A surface made of helix and neighbouring strand asks several kinds of chemistry of a binder at once. Charged and amide side chains need polar partners, nonpolar patches need covering, and exposed backbone needs hydrogen bonds of the proper geometry. The target here, an ABM domain-containing protein from the FCB group of bacteria, presents such a surface to a nanobody. Every structure and outcome described is computed, and none has been measured.

Target sequence: MAYLRTTVARWDMDLFSPEAEEIFRRIGTEGVQVFRRQPGFVRYRLMRADASTTVAVAEWESEALGLAGAQNFRAWLGESGIMDHLTLETRAGDLVAAS

Starting nanobody: QVQLVESGGGLVQSGDSLRLSCTASGRKIPLYDVGWYRQAPGKRRELVADINRRGAIRYADSVKGRFTISRDNTKDTVYLQMNSLKPEDTAVYYCNAEIEPSSSLYWGKGTQVTVSS

This is the structural model for those sequences.
């Protein structure tokens, strides 16, 4: 059963700033490679929802693979220093409908 | 607001052991996904060990065989047992944790570990 993790992040900066642009570049390169290397990774989308909030969705082939993949990505966020700038709330569950 | 607290740091000699603890301040709160990190002066922060809510554990190569992460759900505490300490292990050690199933992420303020030769 495919598994989705949706994460809302609240940031301590203006997400339209040059600092945030650099962070998004790092996520889009280094961060995405963390996901691509993980078993069961399907897809990642990151959205700037407003000036202080992002929403991300990661799709995985299973819950177990999604939990392991999230563990690896969280480690990258922590080592990169990006985690210092945000708080996260996550909802996750089975993919029950898609187009 | 919830504050994570690291304890157990100190000054020790090469070859000694220390045990670090990570808990939430105030009230007893379960810790879900937990990571231990360290940062020495002039160096990047590095993951030392982590444990996810299903109990999957990972270690940095530099500490494998010497450090052990564990969790005690009866105390809502995550430990880092550090054996055979080396001067290279000198750093401020931080925990971060998700403290709700919704993955609200918090950092501790850190605890200093200093290993003299």
């Amino acid at each position: 059963m495919a598994y989705l993790r949706t994460t809302v992040a609240r940031w301590d900066m203006d997400l339209f700033s040059p600092e945030a642009e650099e962070i998004f570049r790092r996520i889009g390169t280094e961060g995405v490679q963390v996901f691509r290397r993980q078993p069961g990774f399907v897809r990642y989308r990151l959205m700037r929802a407003d000036a202080s909030t992002t929403v991300a969705v990661a799709e995985w082939e299973s819950e177990a693979l999604g939990l392991a993949g999230a563990q690896n990505f969280r480690a990258w966020l922590g080592e990169s220093g990006i985690m210092d700038h945000l708080t996260l709330e996550t909802r996750a569950g089975d993919l029950v409908a898609a187009s | 607001q919830v504050q994570l607290v690291e304890s157990g740091g100190g000054l020790v000699q090469s070859g000694d052991s220390l045990r670090l603890s990570c808990t939430a301040s105030g009230r007893k709160i379960p810790l879900y996904d937990v990571g231990w990190y360290r940062q020495a002066p002039g160096k990047r922060r590095e993951l030392v060990a982590d444990i996810n809510r299903r109990g999957a554990i990972r270690y940095a190569d530099s500490v494998k065989g010497r450090f052990t992460i564990s969790r005690d759900n009866t105390k809502d505490t995550v430990y880092l047992q550090m054996n055979s300490l080396k001067p290279e292990d000198t750093a401020v050690y931080y925990c971060n944790a998700e403290i709700e199933p919704s993955s609200s992420l918090y950092w501790g303020k850190g605890t200093q570990v200093t290993v003299s030769s």

Numbering is sequential along each chain, following no antibody scheme, and all swaps are in the binder. At the start, its CDR2 loop gathers around the target's helical Gln71, while CDR1 and CDR3 meet the target's Arg74. CDR3 also reaches the strand bearing the target's Thr90, and the framework lies against target residues from Ala75 to Asp84. Each mutant is made from the working design, the best so far, and compared with it.

Assuming the binder acquires D33Y and E98D, the complex is predicted to be far less stable. In the working design, Asp33 of CDR1 makes a backbone hydrogen bond with the target's Arg74, and Glu98 of CDR3 forms a salt bridge with it. Removing one carboxylate and shortening the other may leave that arginine poorly paired, though the mutant has no reliable pose to confirm this.

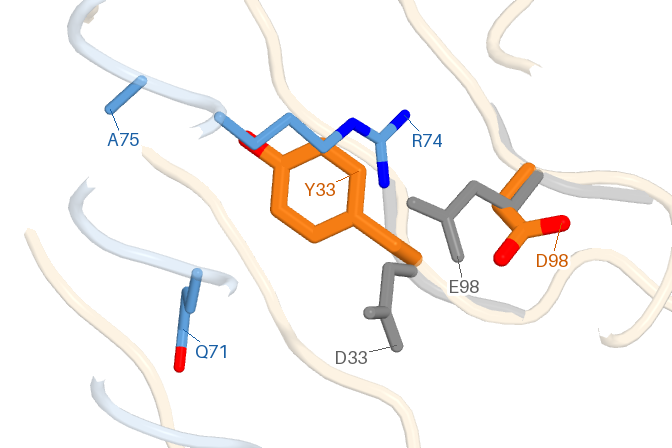
D33Y and E98D, laid onto the earlier pose near target Gln71, Arg74 and Ala75, with old side chains gray, new ones orange and target residues blue. The close-ups each come from a single predicted structure, whose polar contacts are dashed; the text follows the consensus of the predictions, so the two can differ.

Versus the working design, the D50P and R54M mutant is probably a much weaker binder. In CDR2, Asp50 hydrogen-bonds to the target's Gln71, and Arg54 pairs with its Glu63 while resting on Leu67. Neither replacement can reproduce those polar side-chain interactions, and proline may also distort the binder's backbone. The mutant cannot be placed with confidence.

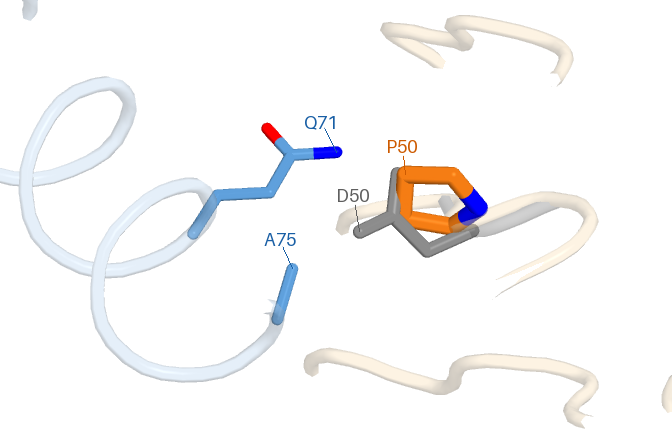
D50P, laid onto the earlier pose beside target Gln71 and Ala75.

With D33E, G35S, R58N and E98D, predicted binding deteriorates sharply, and no dependable pose emerges. The swaps alter the reach of the binder's acids near the target's Arg74 and enlarge Gly35, which only grazes it. Asparagine may also be too short to replace the binder's Arg58, which lies across the target's Gln71 and Asn72 and hydrogen-bonds to both.

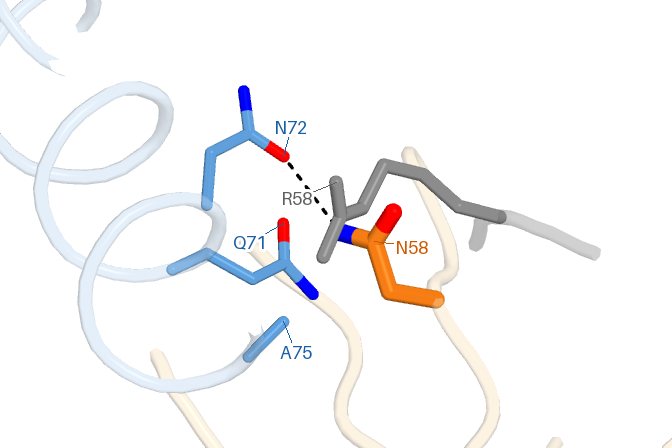
R58N beside target Gln71, Asn72 and Ala75.

The D50Y and S103F mutant shows greatly reduced binding in the prediction. Aromatic rings replace small binder residues at separate places, Asp50 against the target's Gln71 and Ser103 against its Thr90. Crowding at either is plausible, but the model offers no trustworthy arrangement to inspect.

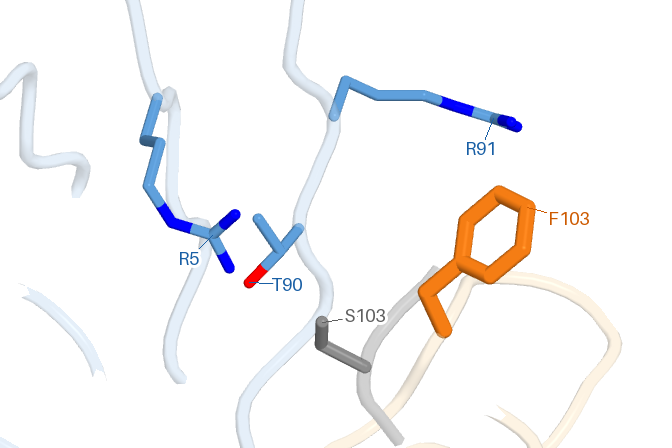
S103F near target Arg5, Thr90 and Arg91.

Once R58I and L105M are introduced, binding is expected to increase. The binder's Ile58 gives up arginine's hydrogen bonds but still covers the target's Gln71 and Asn72. In CDR3, Met105 meets the target's Arg74 and Leu88, whereas leucine lay on Met83. The salt bridge to Arg74 passes from the binder's Glu98 to its Asp50. Better nonpolar fit may outweigh the lost hydrogen bonds, and both swaps enter the working design.

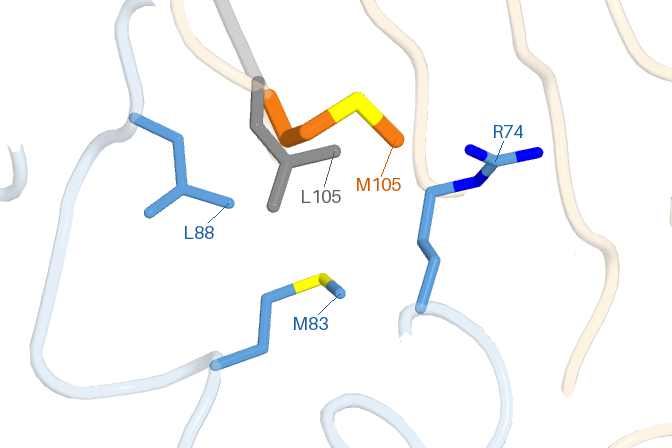
L105M among target Arg74, Met83 and Leu88.

Given D50E, A56G, I57F and I58R, the modelled complex becomes much less stable and has no secure pose. The binder's Asp50 now serves both Gln71 and Arg74 of the target, so an extra methylene could misplace its carboxylate. Glycine may loosen the backbone where binder Ala56 bonds to Gln71, phenylalanine adds bulk at a marginal contact, and arginine undoes the earlier swap at 58.

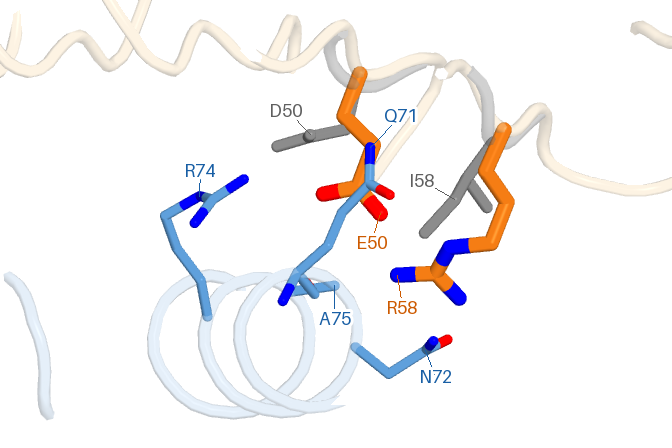
D50E and I58R, laid onto the earlier pose near target Gln71, Asn72, Arg74 and Ala75.

The N52L and S104W mutant is probably far weaker than the working design. Leucine resembles the binder's Asn52 in size but cannot keep its side-chain hydrogen bonding to the target's Gln71. Tryptophan puts a large ring where binder Ser104 just brushes the target's Leu88. With the pose unresolved, either could be responsible.

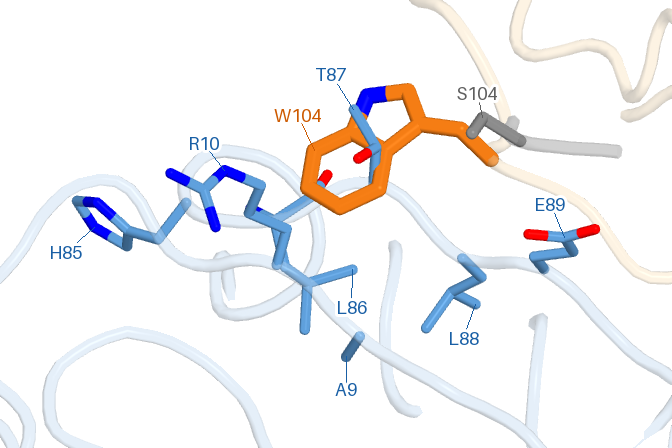
S104W, laid onto the earlier pose near target Ala9, Arg10 and His85 through Glu89.

For D33F with I57T, predicted binding improves. The binder's Asp33, by now salt-bridged to the target's Arg74, gives way to a ring that spreads over Leu67, Ala70, Gln71 and Arg74. Binder Tyr32 and Asn52 also reach the target's Leu67, and Arg53 pairs with its Glu63, although Met105 leaves Arg74. Position 57 remains peripheral, so the ring is the likelier cause. The earlier setback with tyrosine at 33 may thus reflect its hydroxyl or the accompanying E98D. Both new swaps are kept.

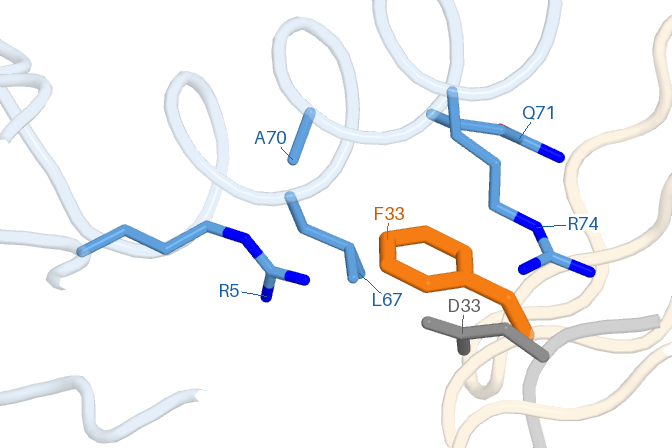
D33F against target Arg5, Leu67, Ala70, Gln71 and Arg74.

The N96G and S103D mutant displays much poorer computed binding and no convincing pose. Glycine removes the side chain of the binder's Asn96, a hydrogen-bonding partner of the target's Arg74. Aspartate brings charge to where binder Ser103 rests on the target's Thr90, which may be costly if it is partly buried.

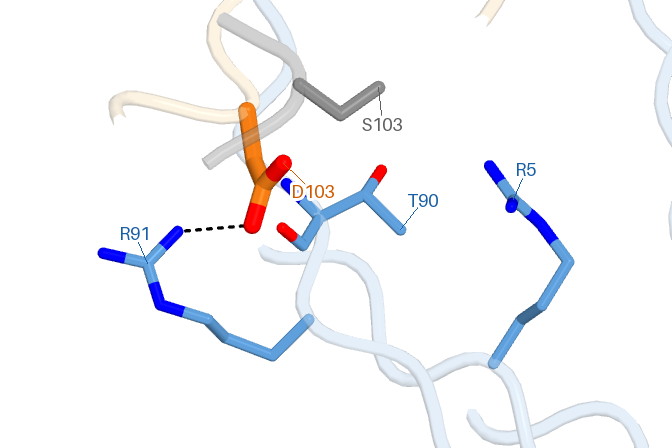
S103D near target Arg5, Thr90 and Arg91.

When Y32L and R54Y are made, binding is expected to decrease. Both binder positions stay on the target's Leu67, and Tyr54 adds a hydrogen bond to its Glu63. Elsewhere, however, binder Asn52 leaves Leu67, Ser102 loses its backbone pairing with the target's Thr90, and binder Arg44 approaches the like-charged target Arg26. These distant costs seem to exceed the local gain.

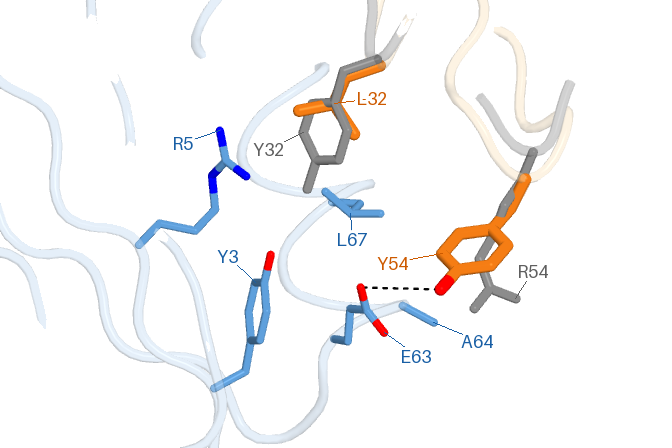
R54Y and Y32L near target Tyr3, Arg5, Glu63, Ala64 and Leu67.

If the binder takes F33S and N52Y, the complex should be far less stable, according to the model. Serine cannot cover the target helix from Leu67 to Arg74 as the binder's Phe33 does, and tyrosine is probably too long to reproduce the hydrogen bond from binder Asn52 to target Gln71. The mutant's placement is uncertain.

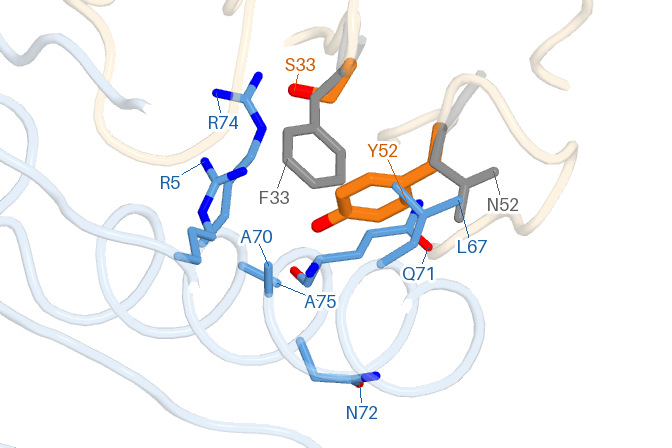
F33S and N52Y, laid onto the earlier pose near target Arg5, Leu67, Ala70, Gln71, Asn72, Arg74 and Ala75.

Against the working design, the mutant carrying I58V, N96K, A97H and P101S is probably a far weaker binder. Valine trims a side chain lying on the target's Gln71, Asn72 and Ala75, while binder Ala97 and Pro101 have only glancing contacts to lose. Lysine at 96 would replace a hydrogen-bonding partner of the target's Arg74 with a positive charge, a plausible conflict that no reliable pose is available to verify.

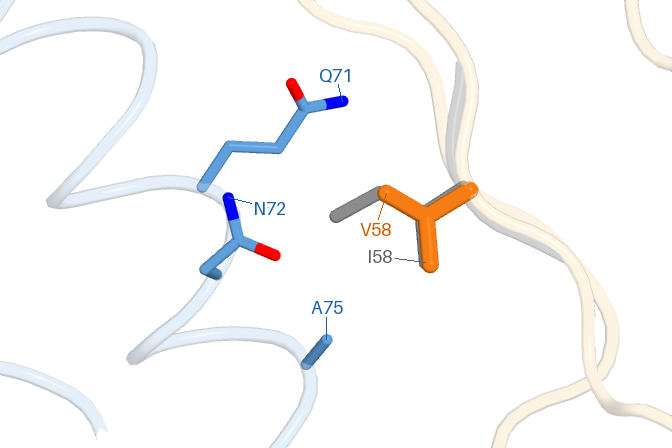
I58V, laid onto the earlier pose beside target Gln71, Asn72 and Ala75.

With Y32F and I51L, predicted binding declines. The binder's Phe32 keeps the target's Leu67 and adds Arg5, position 51 still only skims Gln71, and binder Arg54 regains a salt bridge with the target's Glu63. These contacts do not explain the decline.

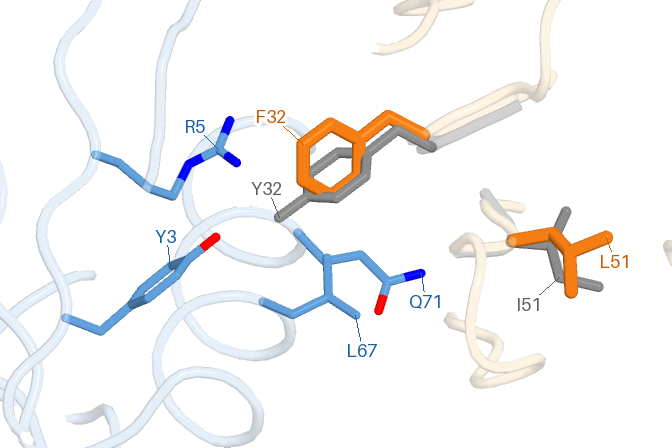
Y32F and I51L near target Tyr3, Arg5, Leu67 and Gln71.

The A97D and S102R mutant shows a steep fall in modelled binding and lacks a credible pose. The binder's Ser102 sits on the target's Glu89 and makes backbone hydrogen bonds with Thr90 and Arg91, a close approach that arginine could obstruct. Aspartate at 97 adds charge at a position scarcely in contact with the target's Arg74.

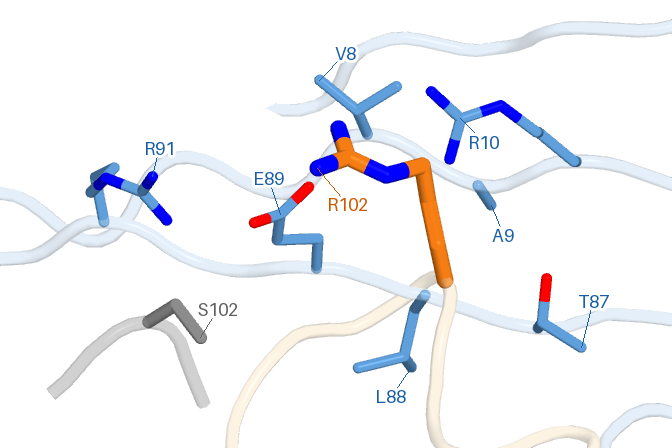
S102R, laid onto the earlier pose near target Val8 through Arg10, Thr87 through Glu89, and Arg91.

After R53P, R54E, S102G and S103P, binding is expected to increase. In CDR3, Gly102 retains the backbone bond to the target's Arg91, while Pro103 rests on Thr90 and takes over the backbone pairing with it. Flexible glycine beside rigid proline may fit the loop to this strand. In CDR2, Glu54 stays on the target's Leu67, but Pro53 gives up both Leu67 and the Glu63 salt bridge. Binder Tyr32 and Asn52 also leave Leu67, and Glu98 loses an intermittent bridge to the target's Arg74. No swap can be credited alone, and all four are carried forward.

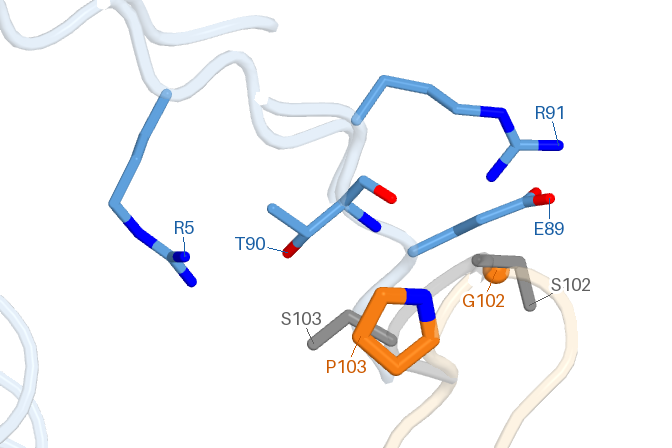
S103P and S102G near target Arg5, Glu89, Thr90 and Arg91.

Assuming K28I and A56V are added, the complex is predicted to be less stable. The binder's position 28 has no persistent target contact before or after, and Val56 preserves alanine's backbone hydrogen bond to the target's Gln71. The cause is not evident at the interface.

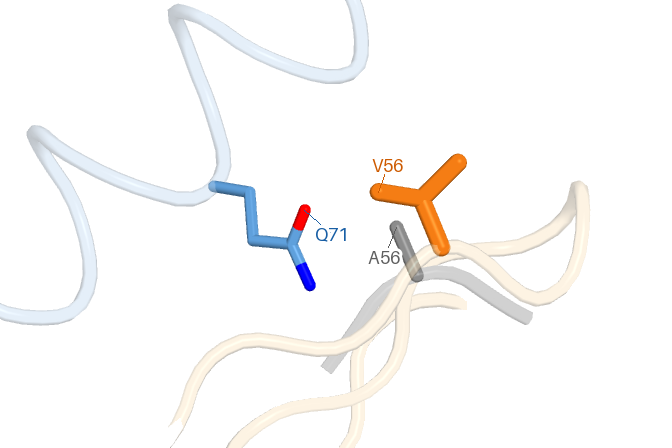
A56V beside target Gln71.

Relative to the working design, the A56D, T57R, I58S and S104V mutant is probably the weaker binder. Binder positions 56 and 57 meet the target's Gln71 as before, and Val104 gains packing on its Glu89, but Ser58 largely uncovers Gln71 and Asn72. The binder's Asp50 packs against Gln71 yet loses its backbone bond there and its salt bridge to the target's Arg74, which returns to Glu98. Binder Asn96 also loses its backbone bond to Arg74. Lost cover and a rearranged polar network may both contribute.

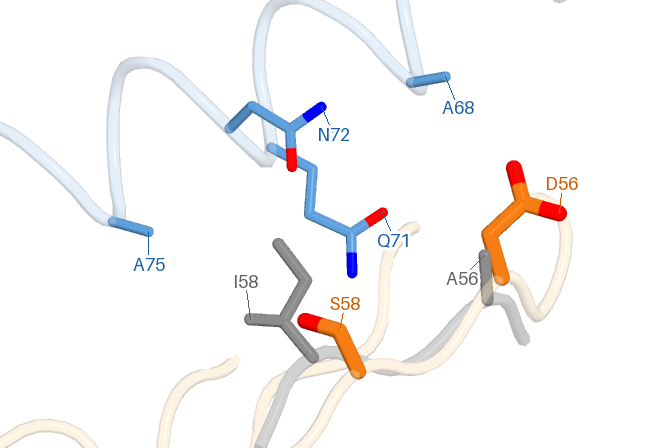
I58S and A56D near target Ala68, Gln71, Asn72 and Ala75.

For E54Y with M105Y, predicted binding deteriorates greatly. The binder's Tyr54 hydrogen-bonds to the target's Glu63 and covers Ala64 and Leu67, and binder Tyr37, Asp50 and Asn96 gain contacts too. Yet Met105 had come to nestle among the target's Met83, Leu86 and Leu88, pairing backbones with Leu88. Tyrosine reaches the target's Arg74 but forfeits Leu86 and that pairing, and the backbone bonds of binder Gly102 and Pro103 vanish as well. The larger ring may lever CDR3 off the strand.

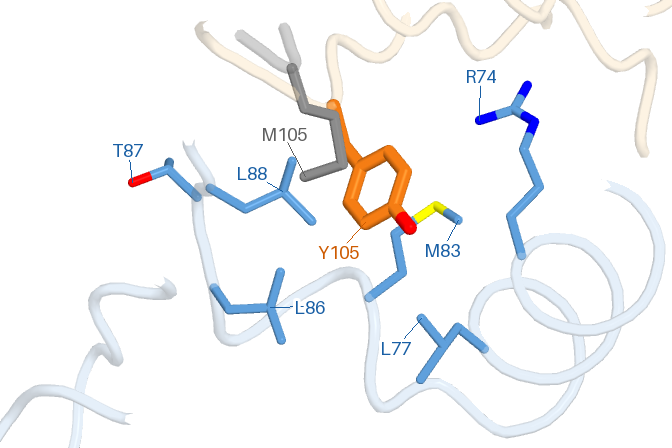
M105Y among target Arg74, Leu77, Met83, Leu86, Thr87 and Leu88.

The best design overall therefore carries D33F, R53P, R54E, I57T, R58I, S102G, S103P and L105M. Its interface is confidently modelled, and it is predicted to bind far better than the starting nanobody.

Final sequence: QVQLVESGGGLVQSGDSLRLSCTASGRKIPLYFVGWYRQAPGKRRELVADINPEGATIYADSVKGRFTISRDNTKDTVYLQMNSLKPEDTAVYYCNAEIEPGPSMYWGKGTQVTVSS

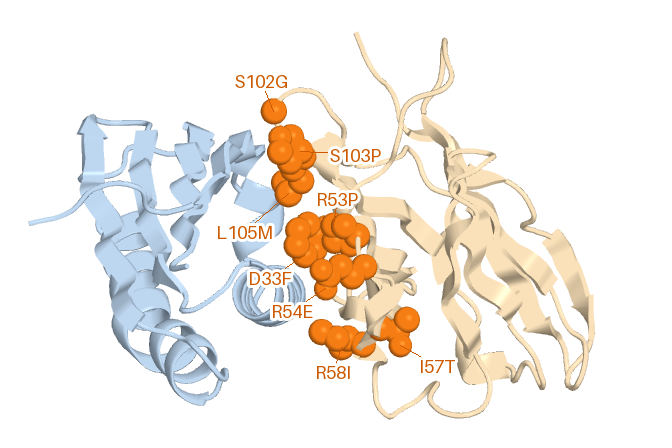
The final complex, with the target pale blue, the binder pale orange and side chains that differ from the start as orange spheres.

Because the swaps always come in groups, preferences at single positions remain inferences. On the target's Gln71 and Arg74, the predictions favor a compact polar core of binder Asp50, Asn52 and Asn96, flanked by nonpolar cover from Phe33 and Ile58. Along the strand, they favor Gly102 and Pro103, which make backbone bonds with the target's Arg91 and Thr90, and a flexible Met105 among its Met83, Leu86 and Leu88. The binder's framework completes the interface, with Tyr37, Leu47 and Trp107 supplying packing and Arg45 pairing with the target's Asp84.

The predictions disfavor mutants that replace the polar core, shrink the side chain at binder position 58, shorten Glu98, or put large rings or charges into CDR3 at positions 102 to 105. Added contact with the target's Glu63 brings no consistent benefit. What they favor most is nonpolar coverage of the helix that leaves its polar partners in place and keeps CDR3 paired with the strand.